# A nanobody against a KEOPS complex subunit

The starting design is a 119-residue nanobody with no reliably predicted seat on its target, a KEOPS complex subunit from Methanobacteriaceae. The structures and binding effects described here, however plausible, are computed and not measured.

Target sequence: MNIKATITFHYHDSKQAEVAHQSLLPDNIGFLESHQEHNSLVCKLIGSSLKTVLATADDLIFSEMMVEKILEI

Starting nanobody: EVQLVESGGGLVQPGGSLRLSCAASGFLFSGARMSWVRQAPGKGLEWVATITALFGLKDYVDSVKGRFTISRDNAKKSLYLQMNSLRAEDTAVYYCAKDRRYSPRIDSRGQGTLVTVSS

A model of the two together, with the target as the first chain:
């Protein structure tokens, strides 16, 4: 089985998206693929089981919440 | 500094039950993926169970599925492992670990609690 999920974070401007992307990059390397599109950060998750994909999503969303809090966005 | 203190181990007969506890401090417990790992005498570390931070997703090594239950209480900063239908092969030192993003190393773990399953 091959499960794909995409989580997209929308920011007010491209600067916020860039900062979020760079702040999350060390945590995401080796676990998911991500890139910036204008004001958005697009994260692509791939796994062989739903449990693995959901666990990666849990980690990603928590890390992004911390980025928002630290950056006050 | 990160501190993890395991408790609840002991000597139990096959088929018995134990509940392990782990008290955590020095980090944001509610945001941490937490795991139990164990080390049988003369063996390497074996991952046993994990619970995720936001959604509380649980996963287990096949040999304990249906017998062990991982849980957490974020208000008490505590991690638990309910172990039922214990077998001799469950004999090990059990460690609570802060697990970050699929790290195979357990950089933050306690001193462990010994579980002995013997007739």
């Amino acid at each position: 089985m091959n499960i794909k999920a995409t989580i997209t974070f929308h920011y007010h401007d491209s600067k916020q998206a860039e900062v979020a992307h760079q702040s999350l990059l060390p945590d995401n390397i080796g676990f998911l693929e991500s890139h910036q599109e204008h004001n958005s950060l697009v994260c692509k998750l791939i796994g062989s089981s739903l449990k693995t994909v959901l666990a990666t999503a849990d980690d990603l969303i928590f890390s992004e919440m911390m980025v928002e809090k630290i950056l006050e966005i | 500094e990160v501190q993890l203190v395991e408790s609840g181990g002991g000597l139990v007969q096959p088929g018995g039950s134990l509940r392990l506890s782990c008290a955590a401090s020095g980090f944001l417990f509610s945001g941490a993926r937490m795991s139990w790992v164990r080390q049988a005498p003369g063996k390497g570390l074996e991952w046993v169970a994990t619970i995720t931070a936001l959604f509380g997703l649980k996963d287990y090594v096949d040999s304990v599925k249906g017998r062990f239950t991982i849980s957490r209480d974020n208000a008490k900063k505590s991690l638990y492992l309910q172990m039922n239908s214990l077998r001799a092969e469950d004999t090990a030192v059990y460690y609570c670990a802060k697990d970050r993003r699929y790290s195979p190393r357990i950089d933050s773990r306690g001193q462990g609690t010994l579980v002995t399953v013997s007739s």

Each chain is numbered sequentially, without an antibody numbering scheme. Every mutant is made from, and compared with, the working design, the best one up to that point.

## CDR2 and CDR3

The first mutant changes G to L at position 56 and K to I at 58, both in CDR2, and Y to F at 102 in CDR3. Together they are predicted to strengthen binding greatly, and all three enter the working design. A defined pose emerges: binder L56 lies against target A57 and D58 and hydrogen-bonds to D58 through its backbone, while binder F102 rests on target T52 and A55. Binder I58 has no consistent partner. The individual contributions cannot be separated.

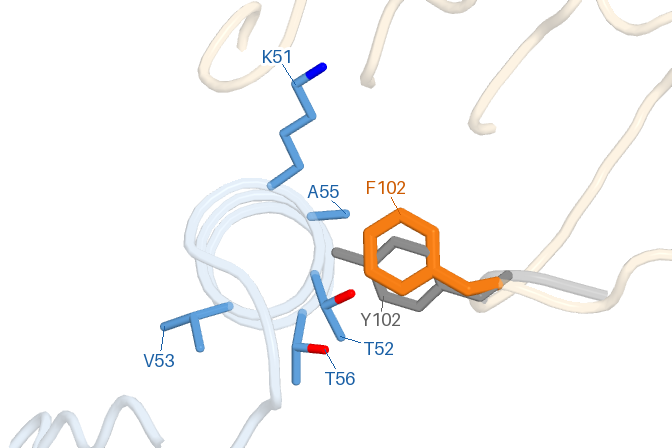
Y to F at position 102 near target T52 and A55, with the old side chain in gray, the new one in orange and target residues in blue. These views use one predicted model apiece and draw its polar contacts as dashes; the discussion ignores those that don't recur across predictions.

Substituting F to S at position 102 is predicted to be neutral, and F102 stays. Serine gives up the packing against target T52 and A55 and only grazes target F31, which suggests that the ring adds little in this pose.

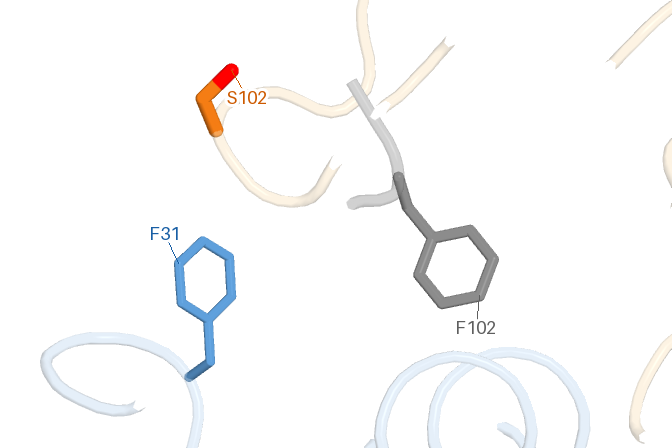
F to S at position 102, beside target F31.

## CDR1 and its neighboring loops

The next mutant combines L to D at position 28 and R to E at 33, in CDR1, with T to D at 52 in CDR2. It is predicted to be strongly deleterious, and no dependable pose remains. Binder L28 had covered target F62, R33 had brushed target A55, and binder T52 had hydrogen-bonded to target D58. New carboxylates near the target's acidic D58 and D59 plausibly cause repulsion.

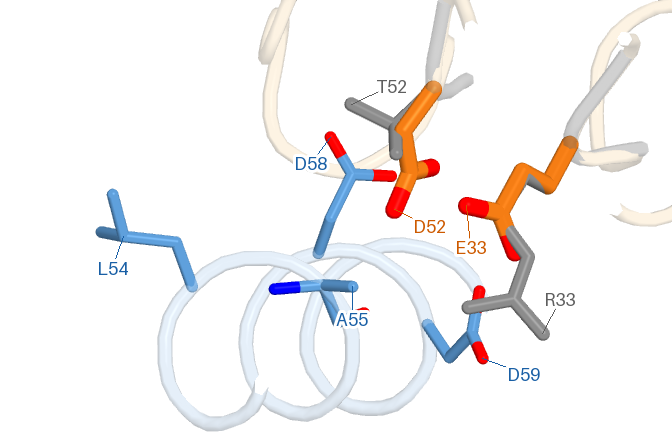
T to D at position 52 and R to E at 33, with target A55, D58 and D59.

Pairing G to A at position 31 in CDR1 with F to I at 102 is predicted to weaken binding sharply. The pose becomes uncertain. Binder G31 lies at the edge of target F62, where even a methyl group might crowd the loop, and branched isoleucine may fit poorly against target T52 and A55. Either could be responsible.

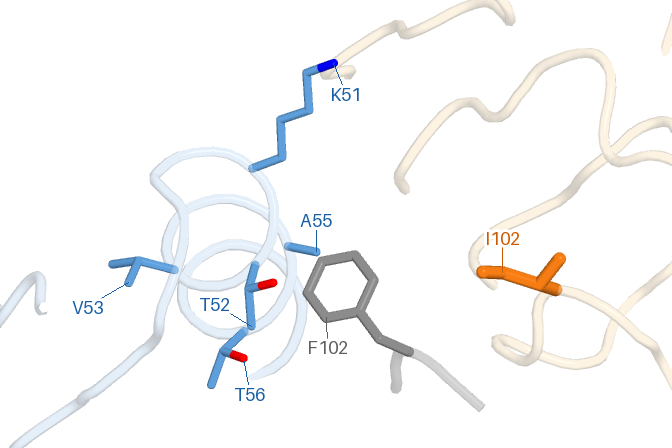
F to I at position 102, near target T52 and A55.

## Around target K51 and F31

Three substitutions come together: L to F at position 57 in CDR2, and R to N at 101 and F to W at 102 in CDR3. The predicted effect is strongly deleterious, with no settled pose. In the working design, L57 leans on target K51, while R101 lies against target F31 and hydrogen-bonds to the backbone of target D27. The mutant shortens that arginine and enlarges two other contact residues.

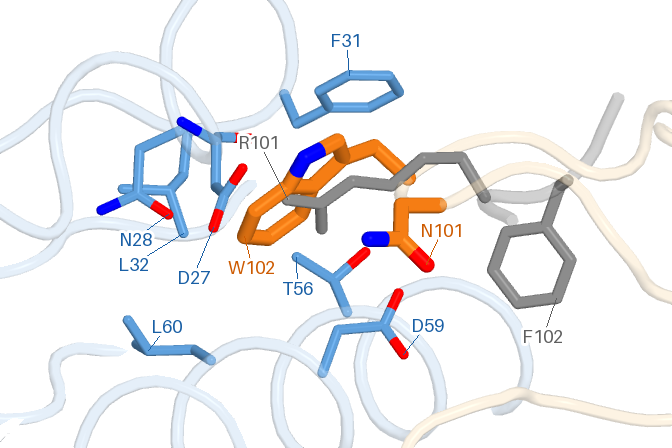
F to W at position 102 and R to N at 101, with target D27, F31, L32 and D59.

On its own, L to F at position 57 is also predicted to weaken binding greatly. The pose is again lost, so this substitution could suffice to explain the previous result. The space beside target K51 seems to suit leucine better than a larger, rigid ring.

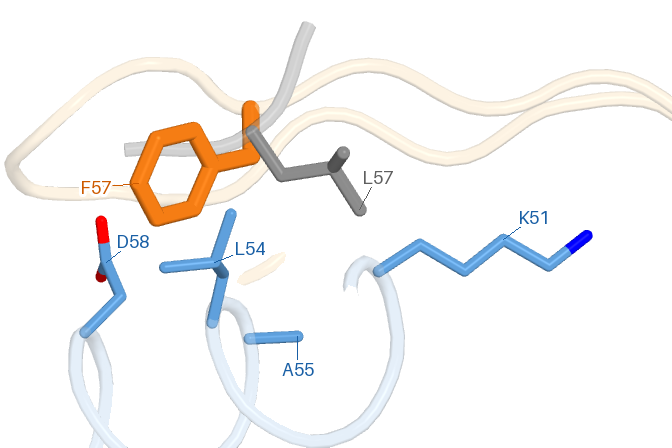
L to F at position 57, among target K51, L54, A55 and D58.

Changing R to P at position 101 is predicted to be beneficial, and proline joins the working design. The arginine's contacts with target D27 and F31 disappear, and proline only skims target D59. The gains lie elsewhere: binder F102 now packs against target L32 and makes a backbone hydrogen bond to target D59, and binder R33 settles onto target A55. Proline restricts the backbone, so it may help by shaping CDR3 and placing its neighbor.

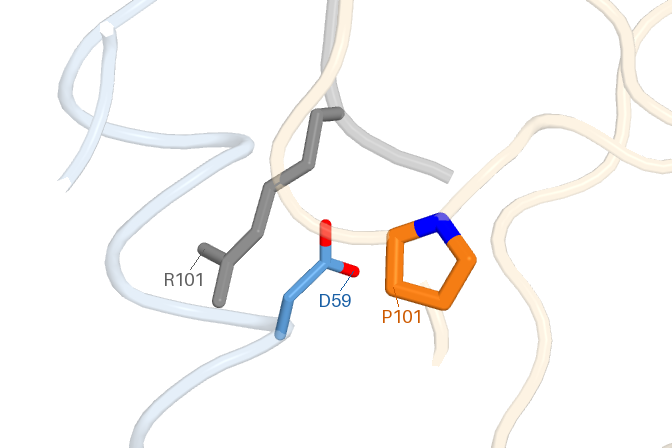
R to P at position 101, beside target D59.

A mutant carrying L to F at position 28, L to G at 56 and P to I at 101 is predicted to be strongly deleterious. It cannot be placed reliably. It alters the leucine on target F62, removes the side chain lying on target A57 and D58, and releases the proline constraint, any of which might matter.

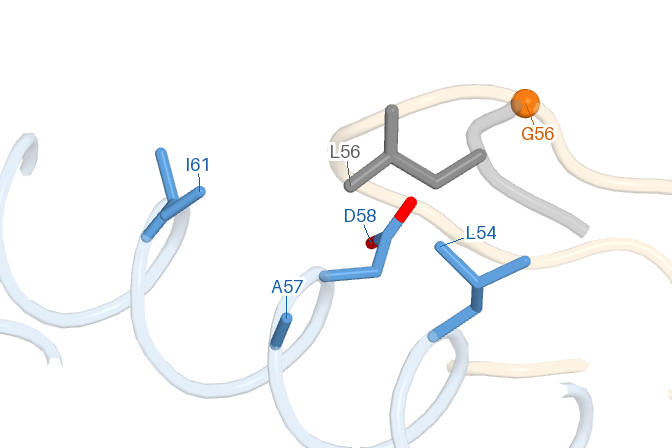
L to G at position 56, with target L54, A57, D58 and I61.

With S to R at position 103 in CDR3, binding is predicted to weaken greatly. Arginine packs against target F31, which serine had only brushed, and binder F102 reaches that ring too. However, binder P104 loses its hold on target F31, and R33 leaves target A55. The added contacts apparently come at the cost of a better arrangement.

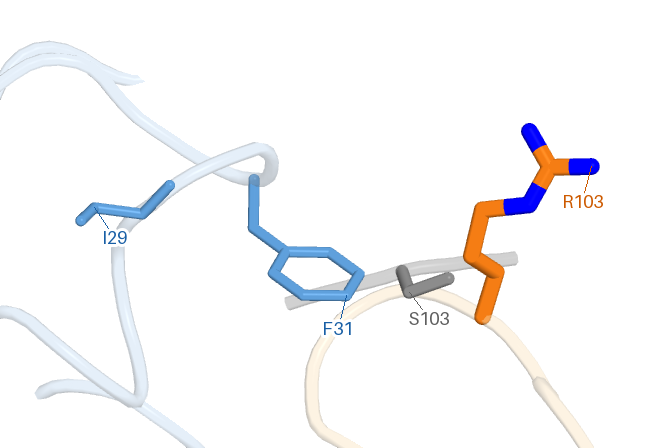
S to R at position 103, near target I29 and F31.

## The target helix and its margins

Substituting S to E at position 30 in CDR1 and R to E at 105 in CDR3 is predicted to strengthen binding, and both are carried forward. Their contacts do not explain this: position 30 still only grazes target F62, and 105 has no regular partner before or after. An effect of charge or loop conformation is possible.

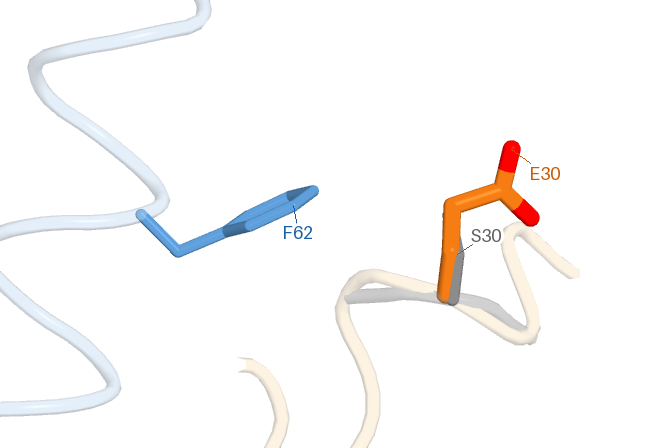
S to E at position 30, beside target F62.

The next mutant changes L to Y at positions 54 and 56, both in CDR2, and P to A at 101. The combination is predicted to be highly deleterious and leaves no clear pose. Binder L54 normally nestles among target D58, I61, F62 and M65, where tyrosine may be too bulky. The packing of binder L56 on target D58 and of P101 on target D59 is also at stake.

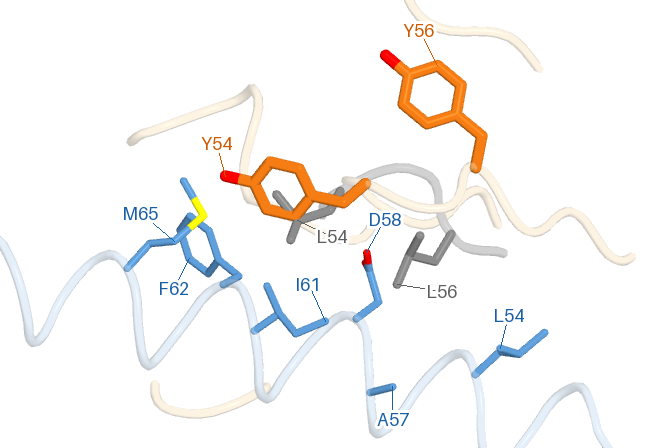
L to Y at positions 54 and 56, with target D58, I61, F62 and M65.

Binding is predicted to weaken with I to T at position 58 and R to K at 100 in CDR3. Threonine lightly touches target K51, and position 100 trades a glancing contact with target D59 for one with target D27. CDR2 appears to shift. Binder F55 gains packing on target D58 and I61, and L57 on target L54, but A53 leaves target F62 and L56 loses both its packing and its hydrogen bond to target D58. Those losses plausibly outweigh the gains.

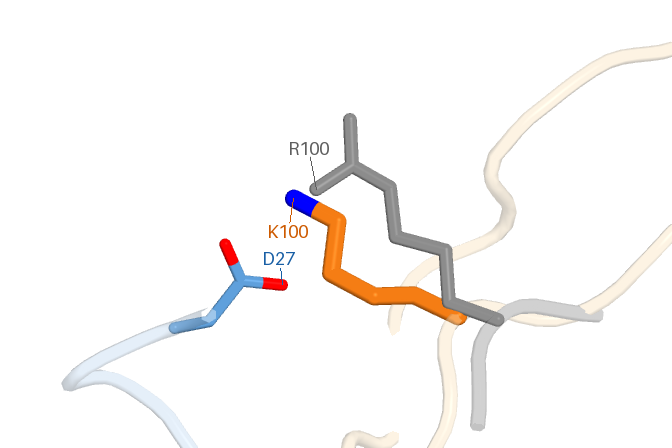
R to K at position 100, beside target D27.

Combining R to Y at position 33, L to K at 57 and F to L at 102 is predicted to be strongly deleterious, and the pose is lost. In the working design, R33 forms a salt bridge with target D59, and F102 sits among target D27, L32, D59 and L60. Tyrosine cannot keep that charge pair, leucine offers less surface than the ring, and lysine brings a like charge toward target K51. Each could contribute.

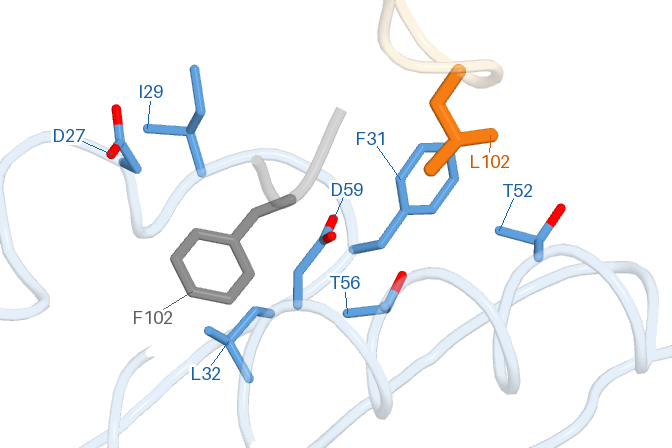
F to L at position 102, with target D27, F31, L32 and D59.

## CDR2 at target D58 and K51

Changing F to M at position 55 in CDR2 is predicted to weaken binding. Both residues make the same backbone hydrogen bond to target D58, so the contacts leave the difference unexplained.

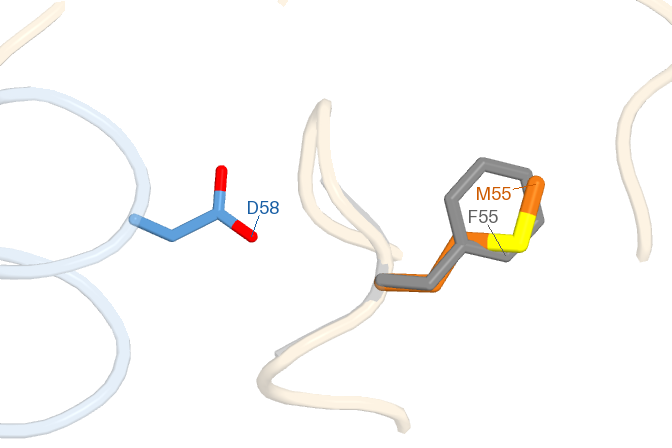
F to M at position 55, beside target D58.

For L to K at position 57 with D to N at 59, also in CDR2, the prediction is a large weakening of binding, with no secure pose. Both original residues pack against target K51, and binder D59 forms a salt bridge with it. Removing the negative charge while adding a positive one probably turns attraction into repulsion.

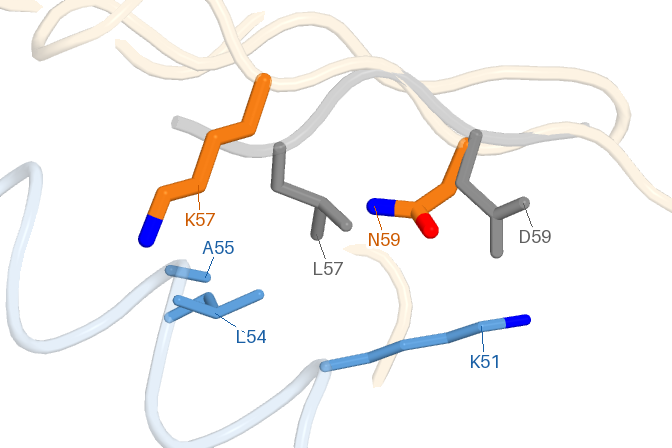
L to K at position 57 and D to N at 59, near target K51, L54 and A55.

## Along the helix from target D58 to M66

Substituting G to F at position 31 is predicted to be strongly deleterious. The new ring reaches target F62 and M66, and binder F102 gains contact with target T56, but binder L28 loses its place on target F62. Along with the earlier mutant containing alanine here, this suggests that glycine leaves room for CDR1 to seat itself.

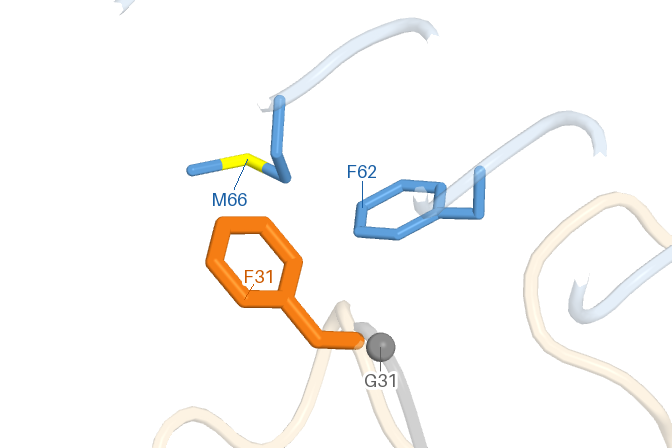
G to F at position 31, with target F62 and M66.

A mutant with L to G at position 56 and P to R at 101 is predicted to weaken binding greatly. Like the starting design, whose residues it restores at these sites, it has no reliable pose. It gives up the leucine against target D58 and the proline against target D59, and both loops may become more flexible.

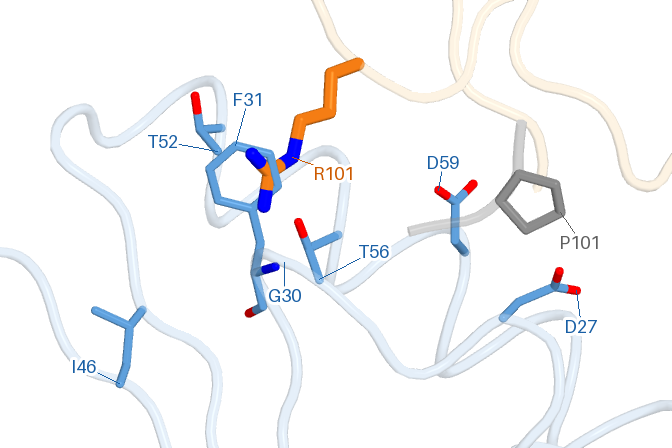
P to R at position 101, among target D27, F31, T56 and D59.

Together, F to H at position 55 and L to Y at 56 are predicted to be deleterious. Both backbone hydrogen bonds to target D58 survive, and tyrosine even adds packing on target I61, so the contacts offer no clear cause. Since the pose persists with Y56, its loss in the earlier double-tyrosine mutant probably involves position 54 or 101.

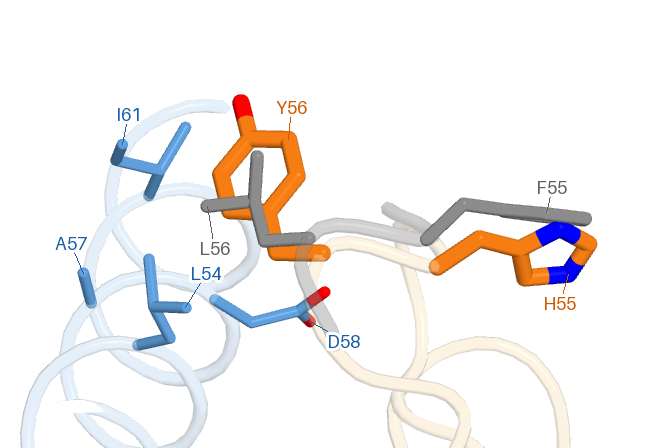
L to Y at position 56 and F to H at 55, near target A57, D58 and I61.

Changing E to S at position 30 and P to R at 101 is predicted to weaken binding. Position 30 keeps its faint contact with target F62, while arginine exchanges proline's packing on target D59 for light touches on target F31 and T56. This fits a preference for proline without isolating it. The loss is smaller than when R101 accompanies G56, which hints that L56 helps hold the pose.

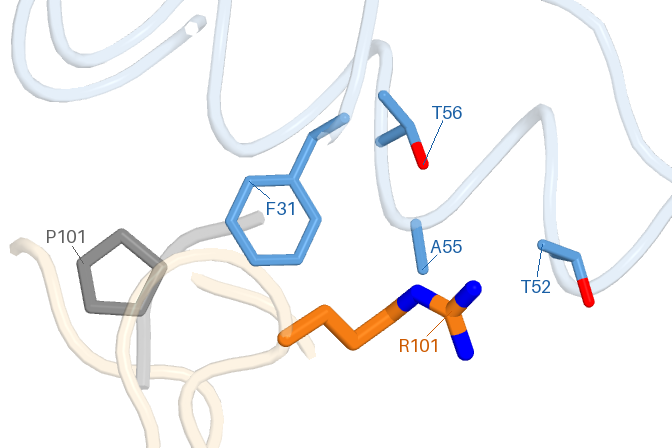
P to R at position 101, with target F31, T52, A55 and T56.

## The interface as a whole

The best design is the working design that took up the two glutamates, and it is predicted to bind far more strongly than the start. It carries S to E at position 30, G to L at 56, K to I at 58, R to P at 101, Y to F at 102 and R to E at 105.

Final nanobody: EVQLVESGGGLVQPGGSLRLSCAASGFLFEGARMSWVRQAPGKGLEWVATITALFLLIDYVDSVKGRFTISRDNAKKSLYLQMNSLRAEDTAVYYCAKDRPFSPEIDSRGQGTLVTVSS

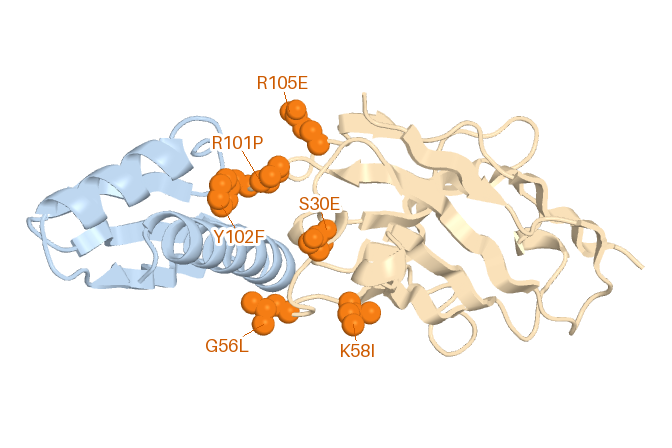
The final complex, with the target in pale blue, the binder in pale orange and side chains that differ from the start as orange spheres.

The predictions favor a binder whose CDR2 wraps around target D58, with hydrogen bonds from T52 and from the backbone of residues 53 through 56. Aliphatic side chains flank this polar center: binder L54 against target I61, F62 and M65, L56 against target D58, and L28 and A53 against target F62. Phenylalanine is preferred to methionine at binder position 55.

They also favor locally matched charges, with binder R33 facing target D59, and binder D59 facing target K51 alongside L57. The binder's framework K65 lies near that same lysine, a possible repulsion that remains untested. In CDR3, proline is favored at 101, accompanied by F102 against target L32 and L60 and by P104 on target F31.

The clearest things to avoid are phenylalanine at binder positions 31 and 57 and arginine at 103. Combined substitutions also argue against acids near target D58 and D59 and against lysine near target K51. Extra contact is no guarantee of stronger predicted binding, especially when it displaces packing or hydrogen bonds already in place.